The target was a putative signal peptide protein from Oliverunavirus, with this sequence: MKFIIALIIGVLYAGNVTAQNQYVSTDNYGGLVHQYIEAAEILEEFQTLVVFDKACVSACTIYLSTEYTFPKCMKKGTIFGFHKPRFTKDTKVKDQNYLDLMIRAMWNSYPQPIKDYLTIHGWPEGNKYTIMLDKDMEGVLPYC

Its site was a mostly helical surface, bound in the model by a 112-residue nanobody that began as: EVQLVESGGGLVQAGGSLRLSCVASGINLYDSLIAWYRQPPGNERDWVATIVGRLKLYADSVKGRFTVSRDNAKNTLYLQMNSLEPEDTATYYCWDYNNTIWGQGTLVTVSS

The two are predicted to dock like this:
Amino acid sequence: MKFIIALIIGVLYAGNVTAQNQYVSTDNYGGLVHQYIEAAEILEEFQTLVVFDKACVSACTIYLSTEYTFPKCMKKGTIFGFHKPRFTKDTKVKDQNYLDLMIRAMWNSYPQPIKDYLTIHGWPEGNKYTIMLDKDMEGVLPYC
Amino acid sequence: EVQLVESGGGLVQAGGSLRLSCVASGINLYDSLIAWYRQPPGNERDWVATIVGRLKLYADSVKGRFTVSRDNAKNTLYLQMNSLEPEDTATYYCWDYNNTIWGQGTLVTVSS
């Protein structure tokens, strides 16, 4: 339990939370999927504005889910990096069915323009990423 | 100790609705990958729906008729089943992938 609690706190406090209910996600290269889900639940509860700055990669892209209604915007020049989730050292059960369902659930949650882009350019496994630049994301997010 | 307890099953006429509950203890549902499965009489268990956080996925056979949802305050998952058909008759189970545990099941019978 200690990593989960510490990483949840770390994910939220890695950005700036302002008095106007704002969280700045700067150079966010992801981490454990379940921790980003827990963070997204908190952001949803408070309807925190999420500001994407510089990079949002891997598990960070959970914040782009259409199932989460917290407001979102991006700073100019922000890149978004996508790859399929994979087992981590903290995964208790390394069941391929579990991973397949997680992959499908994440896909289902992405906005359609992201799905279209990944269909054309790939949604890789492992250490590779498909990158969307801020210009590619204009149909998904407003600029701040 | 992780425990899942399903309830809300019963007898319902075709076209009717039921809401199933899965009450969890020993885990926080908001970050768990939980699935609903069903086992029709004399058949294998079939996947119905999956939820993790707010991310949801449904089997084609129930899409548009069933809705999965979560109440964090009650640590409870729901399966709202609408437009029920006799083919939906089954024992419904919730399953926690993280802890590899089933609930006891709740029987749903849909009559013509």
């Amino acid at each position: 339990m200690k990593f989960i609690i510490a990483l949840i706190i770390g994910v939220l406090y890695a950005g700036n939370v302002t008095a106007q209910n704002q969280y700045v996600s700067t150079d966010n290269y992801g981490g454990l999927v379940h921790q980003y889900i827990e963070a997204a639940e908190i952001l949803e509860e408070f309807q925190t504005l999420v500001v994407f700055d510089k990079a949002c990669v891997s598990a960070c892209t959970i914040y782009l889910s259409t199932e989460y209604t917290f407001p979102k915007c991006m700073k100019k020049g922000t890149i978004f990096g996508f790859h399929k989730p994979r087992f981590t050292k903290d995964t208790k059960v390394k069941d391929q069915n579990y991973l397949d369902l997680m992959i499908r659930a994440m896909w289902n949650s992405y906005p359609q323009p992201i799905k279209d882009y990944l269909t054309i350019h790939g949604w890789p496994e492992g250490n590779k990423y498909t990158i969307m630049l801020d210009k590619d994301m204009e149909g998904v997010l407003p600029y701040c | 100790e992780v425990q899942l307890v399903e309830s809300g099953g019963g007898l319902v006429q075709a076209g009717g609705s039921l809401r199933l509950s899965c009450v969890a203890s020993g885990i926080n549902l908001y970050d768990s990958l939980i699935a609903w499965y069903r086992q029709p009489p004399g058949n294998e268990r079939d996947w119905v729906a999956t939820i993790v956080g707010r991310l949801k996925l449904y089997a084609d056979s129930v899409k548009g008729r069933f809705t999965v949802s979560r109440d964090n305050a009650k640590n409870t998952l729901y399966l709202q089943m609408n437009s029920l058909e006799p083919e939906d008759t089954a024992t419904y189970y919730c399953w926690d992938y993280n802890n590899t545990i089933w609930g006891q099941g709740t029987l749903v019978t849909v009559s013509s």

All structures and effects on binding described here were computed predictions, not laboratory measurements. Residues were numbered sequentially along each chain rather than by an antibody scheme. Each variant was made from, and compared with, the best design so far, called the working design.

The first variant combined Y to H at position 30, G to R at 53 and Y to F at 97, which in the model left the binder worse at binding. Binder Y30 in CDR1 had rested against target E38 and E41, G53 in CDR2 had grazed target I37, E41 and Y68, and Y97 in CDR3 had met target Y98 and L101. No reliable complex emerged to separate the effects.

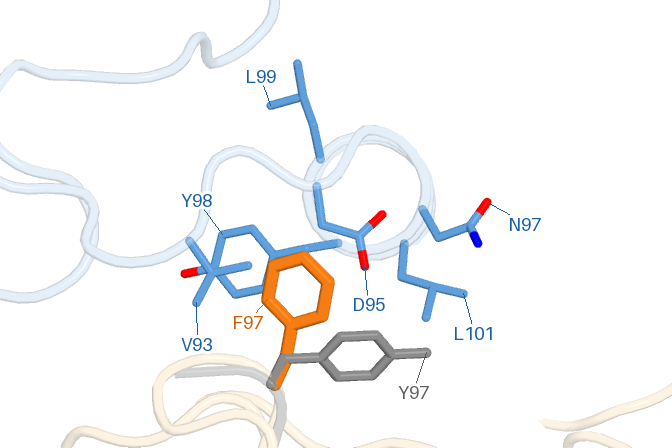
Y to F at position 97, overlaid on the earlier pose near target Y98 and L101, with the old side chain gray, the new one orange and target residues blue. Throughout, dashed lines are the polar contacts of just the one model drawn; the text goes by what most predictions agree on, which may be fewer bonds.

With D to Y at position 31, G to D at 53 and L to E at 55, the binder was a weaker predicted hit. Binder D31 had sat near the like charge of target E38, while L55 had nestled among target I37, Y68, A105, M106 and S109. The new placement was uncertain, but the cost of burying an acid in that largely nonpolar pocket may have outweighed any relief from repulsion.

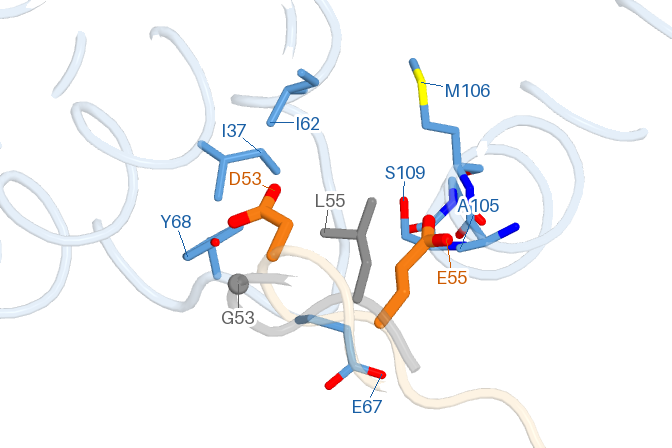
L to E at position 55 and G to D at 53, overlaid on the earlier pose near target I37, Y68 and M106.

Carrying G to L at position 53, R to G at 54 and Y to L at 97, the binder was predicted to bind worse and could not be placed reliably. Binder R54 had lain against target E44, E67 and Y68 and hydrogen-bonded to the E67 backbone. Glycine offered nothing to replace that long, positive side chain, which plausibly contributed.

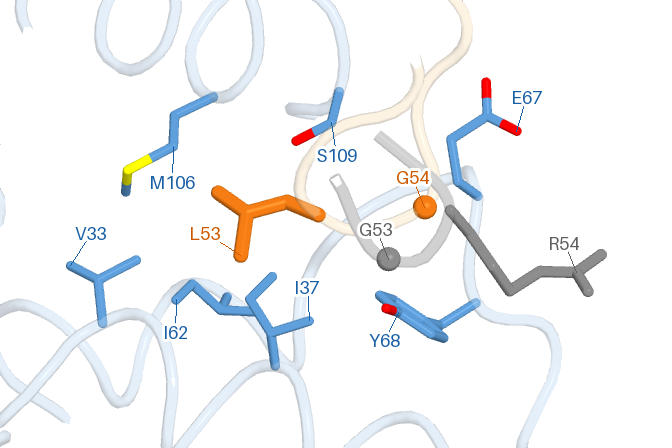
G to L at position 53 and R to G at 54, overlaid on the earlier pose near target E67 and Y68.

The computed effect of Y to W at position 30, L to F at 33 and L to F at 55 was a reduction in binding. All three enlarged contacting residues, including binder L33, which had touched target Y98 and M102. The rings may have been too bulky, although no dependable structure confirmed this.

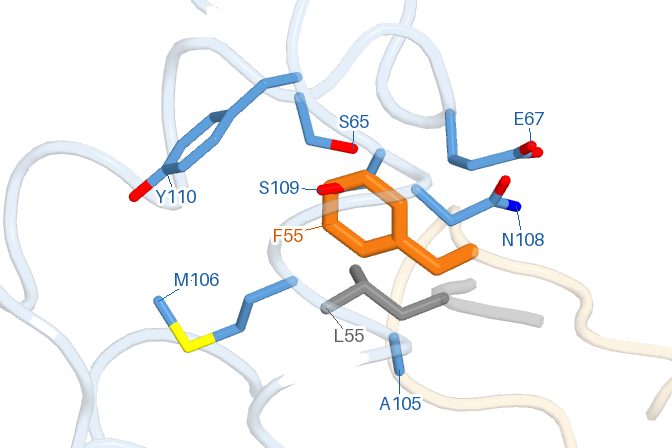
L to F at position 55, overlaid on the earlier pose near target A105, M106 and S109.

As a result of L to M at position 55 and T to Q at 100, predicted affinity was gained, and both mutations entered the working design. Binder M55 kept the leucine's contacts except target Y68. In CDR3, where T100 had made no steady contact, the longer Q100 reached target V93 and hydrogen-bonded to target D95. That reach was a plausible source of the gain, but neither mutation was tested alone.

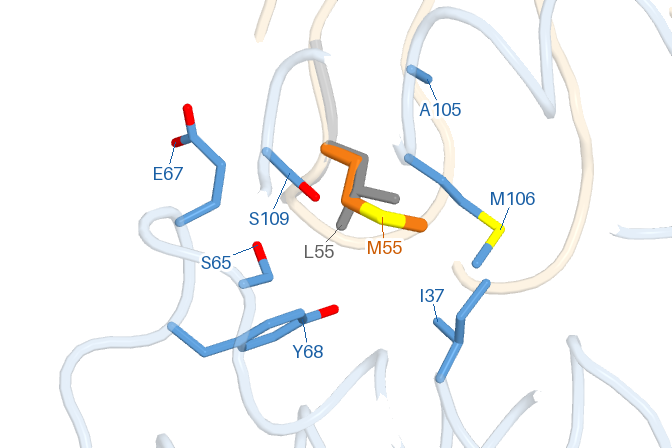
L to M at position 55, among target I37, A105, M106 and S109.

In the model, L to N at position 33 and G to S at 53 left the binder far worse at binding, with no well-defined complex. Binder L33 had been lying against target Y98 and L101, a hydrophobic patch probably ill suited to a polar amide. Serine also added a side chain close to the target.

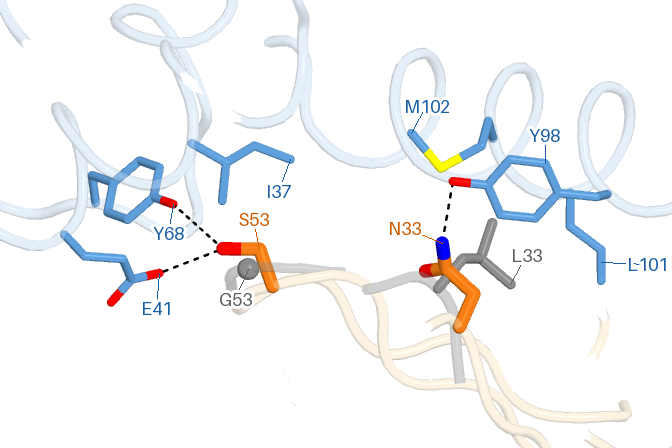
L to N at position 33 and G to S at 53, near target I37, Y98 and L101.

The binder with M to L at position 55 and K to Y at 56 was a far weaker predicted hit, and its position was unresolved. Tyrosine could not retain the salt bridge that binder K56 had made with target E67. Because leucine had fitted before, suspicion fell on position 56, though it was not isolated.

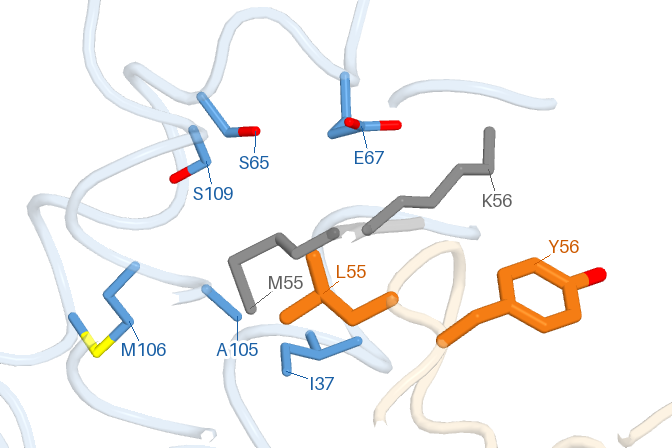
M to L at position 55 and K to Y at 56, near target E67 and M106.

Carrying L to Y at position 33 and N to H at 98, the binder was expected to bind worse. Binder N98 had only brushed target Y98, which binder L33 also contacted. Two new rings may have crowded this patch, but the model gave no trustworthy arrangement.

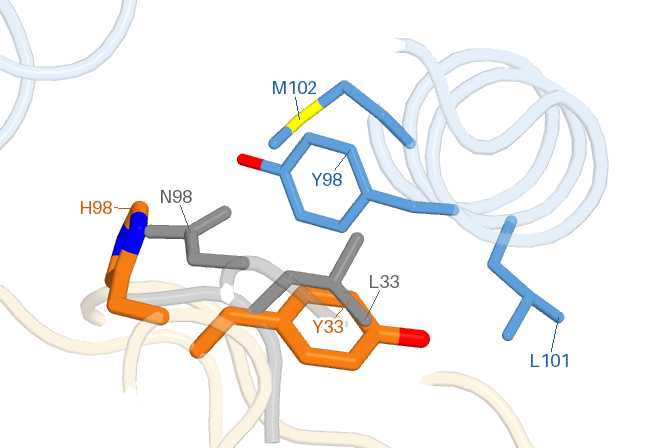
L to Y at position 33 and N to H at 98, near target Y98, L101 and M102.

The modelled effect of L to F at position 33 and R to Q at 54 was a large reduction in binding, without a credible bound structure. Phenylalanine again enlarged binder position 33, while glutamine removed the positive charge beside target E44 and E67. Either could have been responsible.

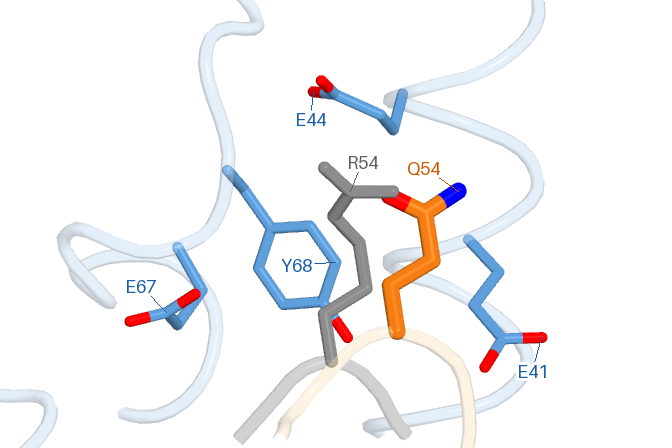
R to Q at position 54, near target E44, E67 and Y68.

Following Y to H at position 30, L to I at 33 and R to T at 54, much predicted affinity was lost. Binder Y30 had been hydrogen-bonding to target E38. Histidine and threonine may have been too short to reach the acids that tyrosine and arginine had met, although their contacts could not be established.

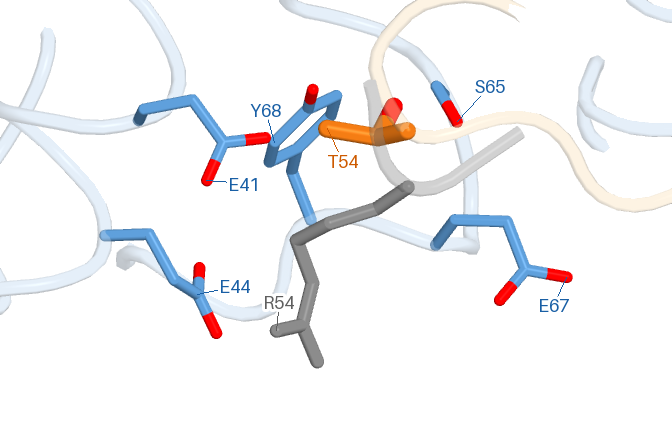
R to T at position 54, overlaid on the earlier pose near target E44, E67 and Y68.

Together, V to F at position 52, M to L at 55 and Y to G at 97 left the binder far better at binding in the model, and all were carried forward. Binder V52 had touched only target M102, whereas F52 also reached V33, H34 and I37, apparently filling space between helices. Binder L55 regained target Y68.

Glycine gave up the tyrosine's contacts with target D95 and L101 and only grazed Y98, but it may have made room for neighbours: binder W95 now met target D95, and framework Y37 hydrogen-bonded to target N97. Binder R54 added a backbone hydrogen bond to target E41, while binder K56 lost its salt bridge. No single mutation could be credited.

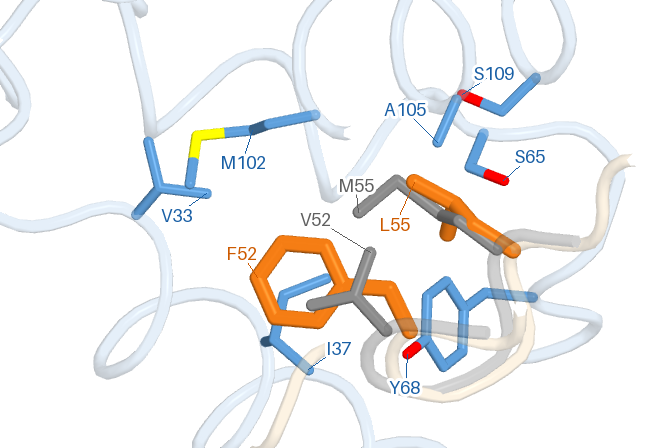
M to L at position 55 and V to F at 52, among target V33, I37, Y68 and M102.

With L to N at position 33 and L to P at 57, the binder was a far weaker predicted hit. Binder N33 hydrogen-bonded to target Y98 but lost L101 and M102. Binder P57 kept target A105 but lost R104 and N108. Although binder F52 gained contacts, the hydrogen bonds to target E38 and N97 disappeared. The new interactions apparently could not repay these losses.

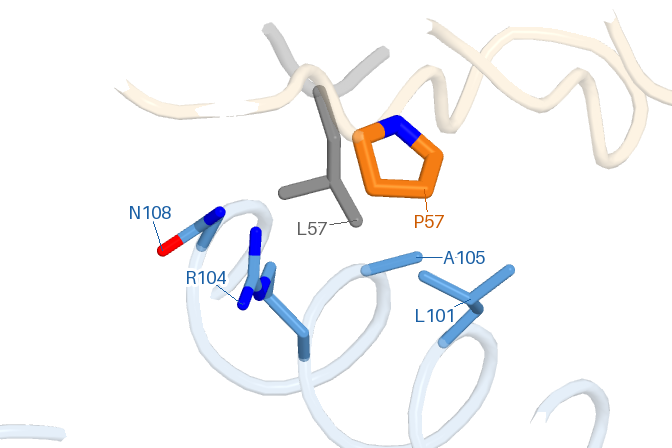
L to P at position 57, near target R104, A105 and N108.

Carrying S to H at position 32 and L to D at 57, the binder was predicted to bind better and became the working design. Binder D57 gave up contact with target A105 and N108 but formed a salt bridge with R104. Elsewhere, binder W95 gained target L101, and binder N98 lost a hydrogen bond to target Y98. Position 32 made no steady contact before or after, so charge pairing was the likelier, though unproven, explanation.

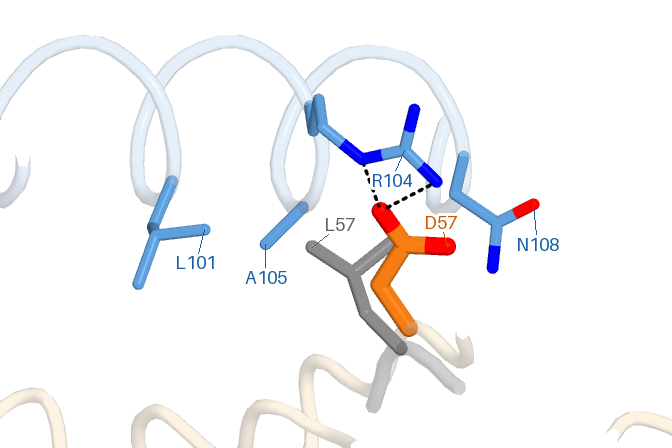
L to D at position 57, near target L101, R104 and N108.

The computed effect of F to W at position 52 and R to D at 54 was a large reduction in binding. Binder W52 exchanged target H34 for M106. Binder D54 kept the backbone hydrogen bonds but lost the arginine's salt bridge to target E44 and placed a negative charge near both E41 and E44. Repulsion probably contributed, and a restored bridge from binder K56 to target E67 did not compensate.

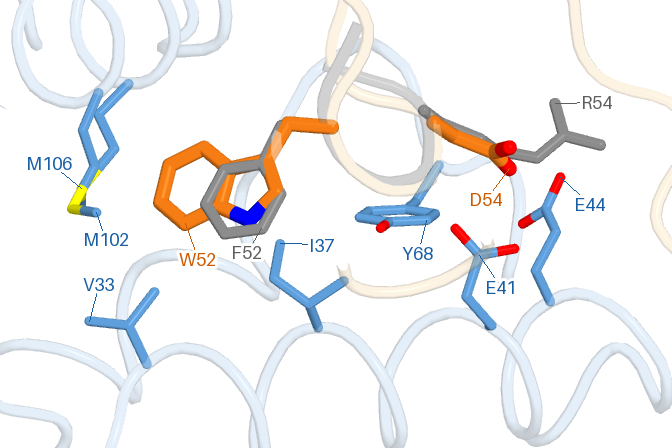
R to D at position 54 and F to W at 52, near target E41, E44 and M102.

As a result of A to E at position 35, Y to R at 58 and Q to R at 100, predicted affinity fell sharply. Binder A35 had skimmed target L101, binder Y58 had skimmed target R104, and binder Q100 had contacted target V93 and D95. An acid beside leucine, or arginine beside arginine, could have been unfavourable, but the complex was too uncertain to tell.

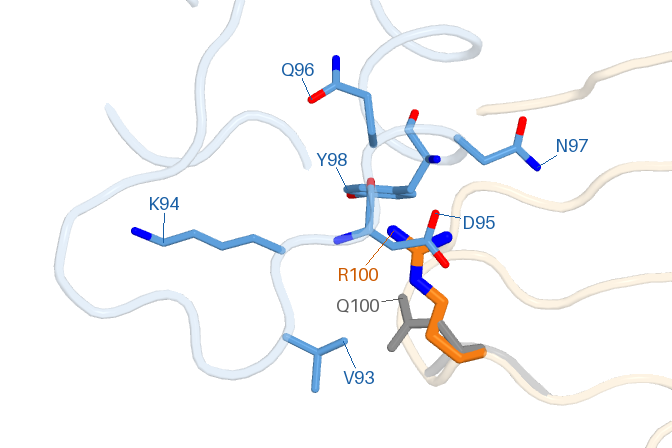
Q to R at position 100, overlaid on the earlier pose near target V93, K94 and D95.

In the model, L to E at position 55 and D to G at 57 left the binder far worse at binding, with no settled placement. Glycine removed the salt bridge to target R104, and glutamate again brought charge to the position facing target I37, A105 and M106. Both were plausible penalties.

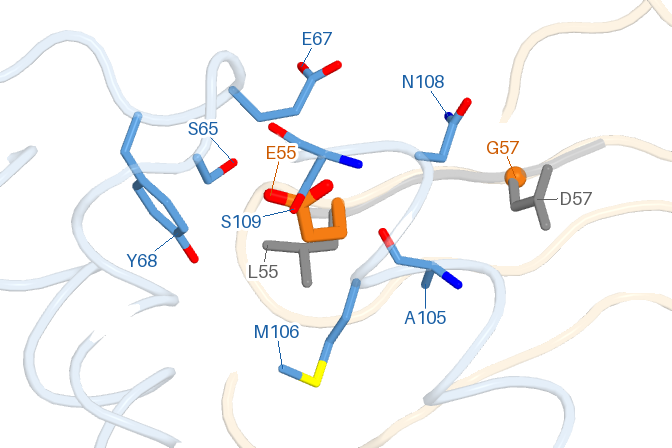
L to E at position 55 and D to G at 57, overlaid on the earlier pose near target A105, M106 and N108.

The binder with R to E at position 54 and L to I at 55 was a weaker predicted hit. Binder E54 lost the bridge to target E44 and sat near the like charge of E41. Binder I55, branched closer to its backbone, gained target S65 but lost I37 and M106, suggesting a poorer fit. New hydrogen bonds from binder D57 to target N108 and from the binder Y58 backbone to target R104 did not offset the losses.

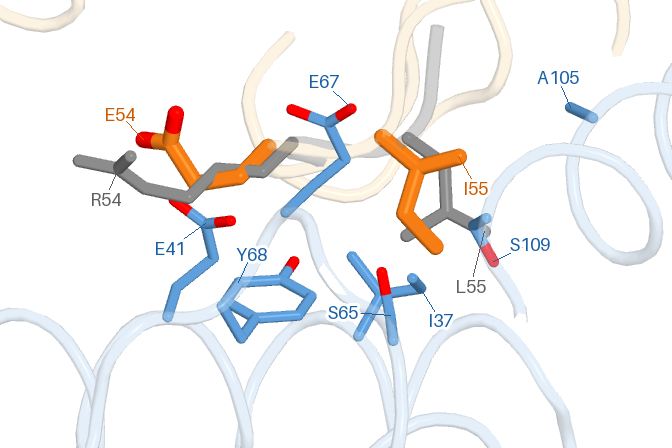
L to I at position 55 and R to E at 54, near target I37, E41, S65 and Y68.

The best design overall carried H32, F52, D57, G97 and Q100, with position 55 back at leucine, and was predicted to bind far better than the start, through a confidently modelled interface. Its sequence was: EVQLVESGGGLVQAGGSLRLSCVASGINLYDHLIAWYRQPPGNERDWVATIFGRLKDYADSVKGRFTVSRDNAKNTLYLQMNSLEPEDTATYYCWDGNNQIWGQGTLVTVSS

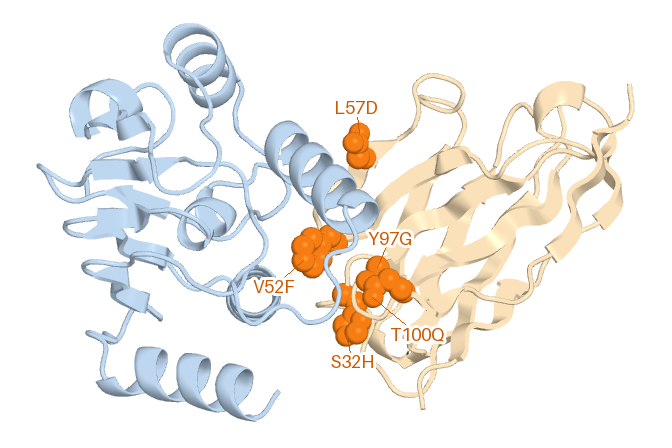
The whole final complex, with the target pale blue, the binder pale orange and side chains that differ from the start as orange spheres.

The predictions favoured a hydrophobic centre of closely fitted side chains: binder L33 on target Y98, L101 and M102, binder F52 spanning target V33, H34, I37 and M102, and binder L55 in the pocket lined by target I37, Y68 and M106. Around it they favoured complementary charges, with binder R54 and R70 facing target E44 and E41, respectively, and binder D57 facing target R104. Binder Y30 and Y37 supplied hydrogen bonds, while in CDR3 a minimal residue at 97 accompanied W95 and Q100 contacts around target D95. Because mutations always came in groups, the choices to avoid remained inferences: polar or aromatic replacements at binder position 33, a side chain at 53, loss of arginine at 54, and an acid, a ring or altered branching at 55.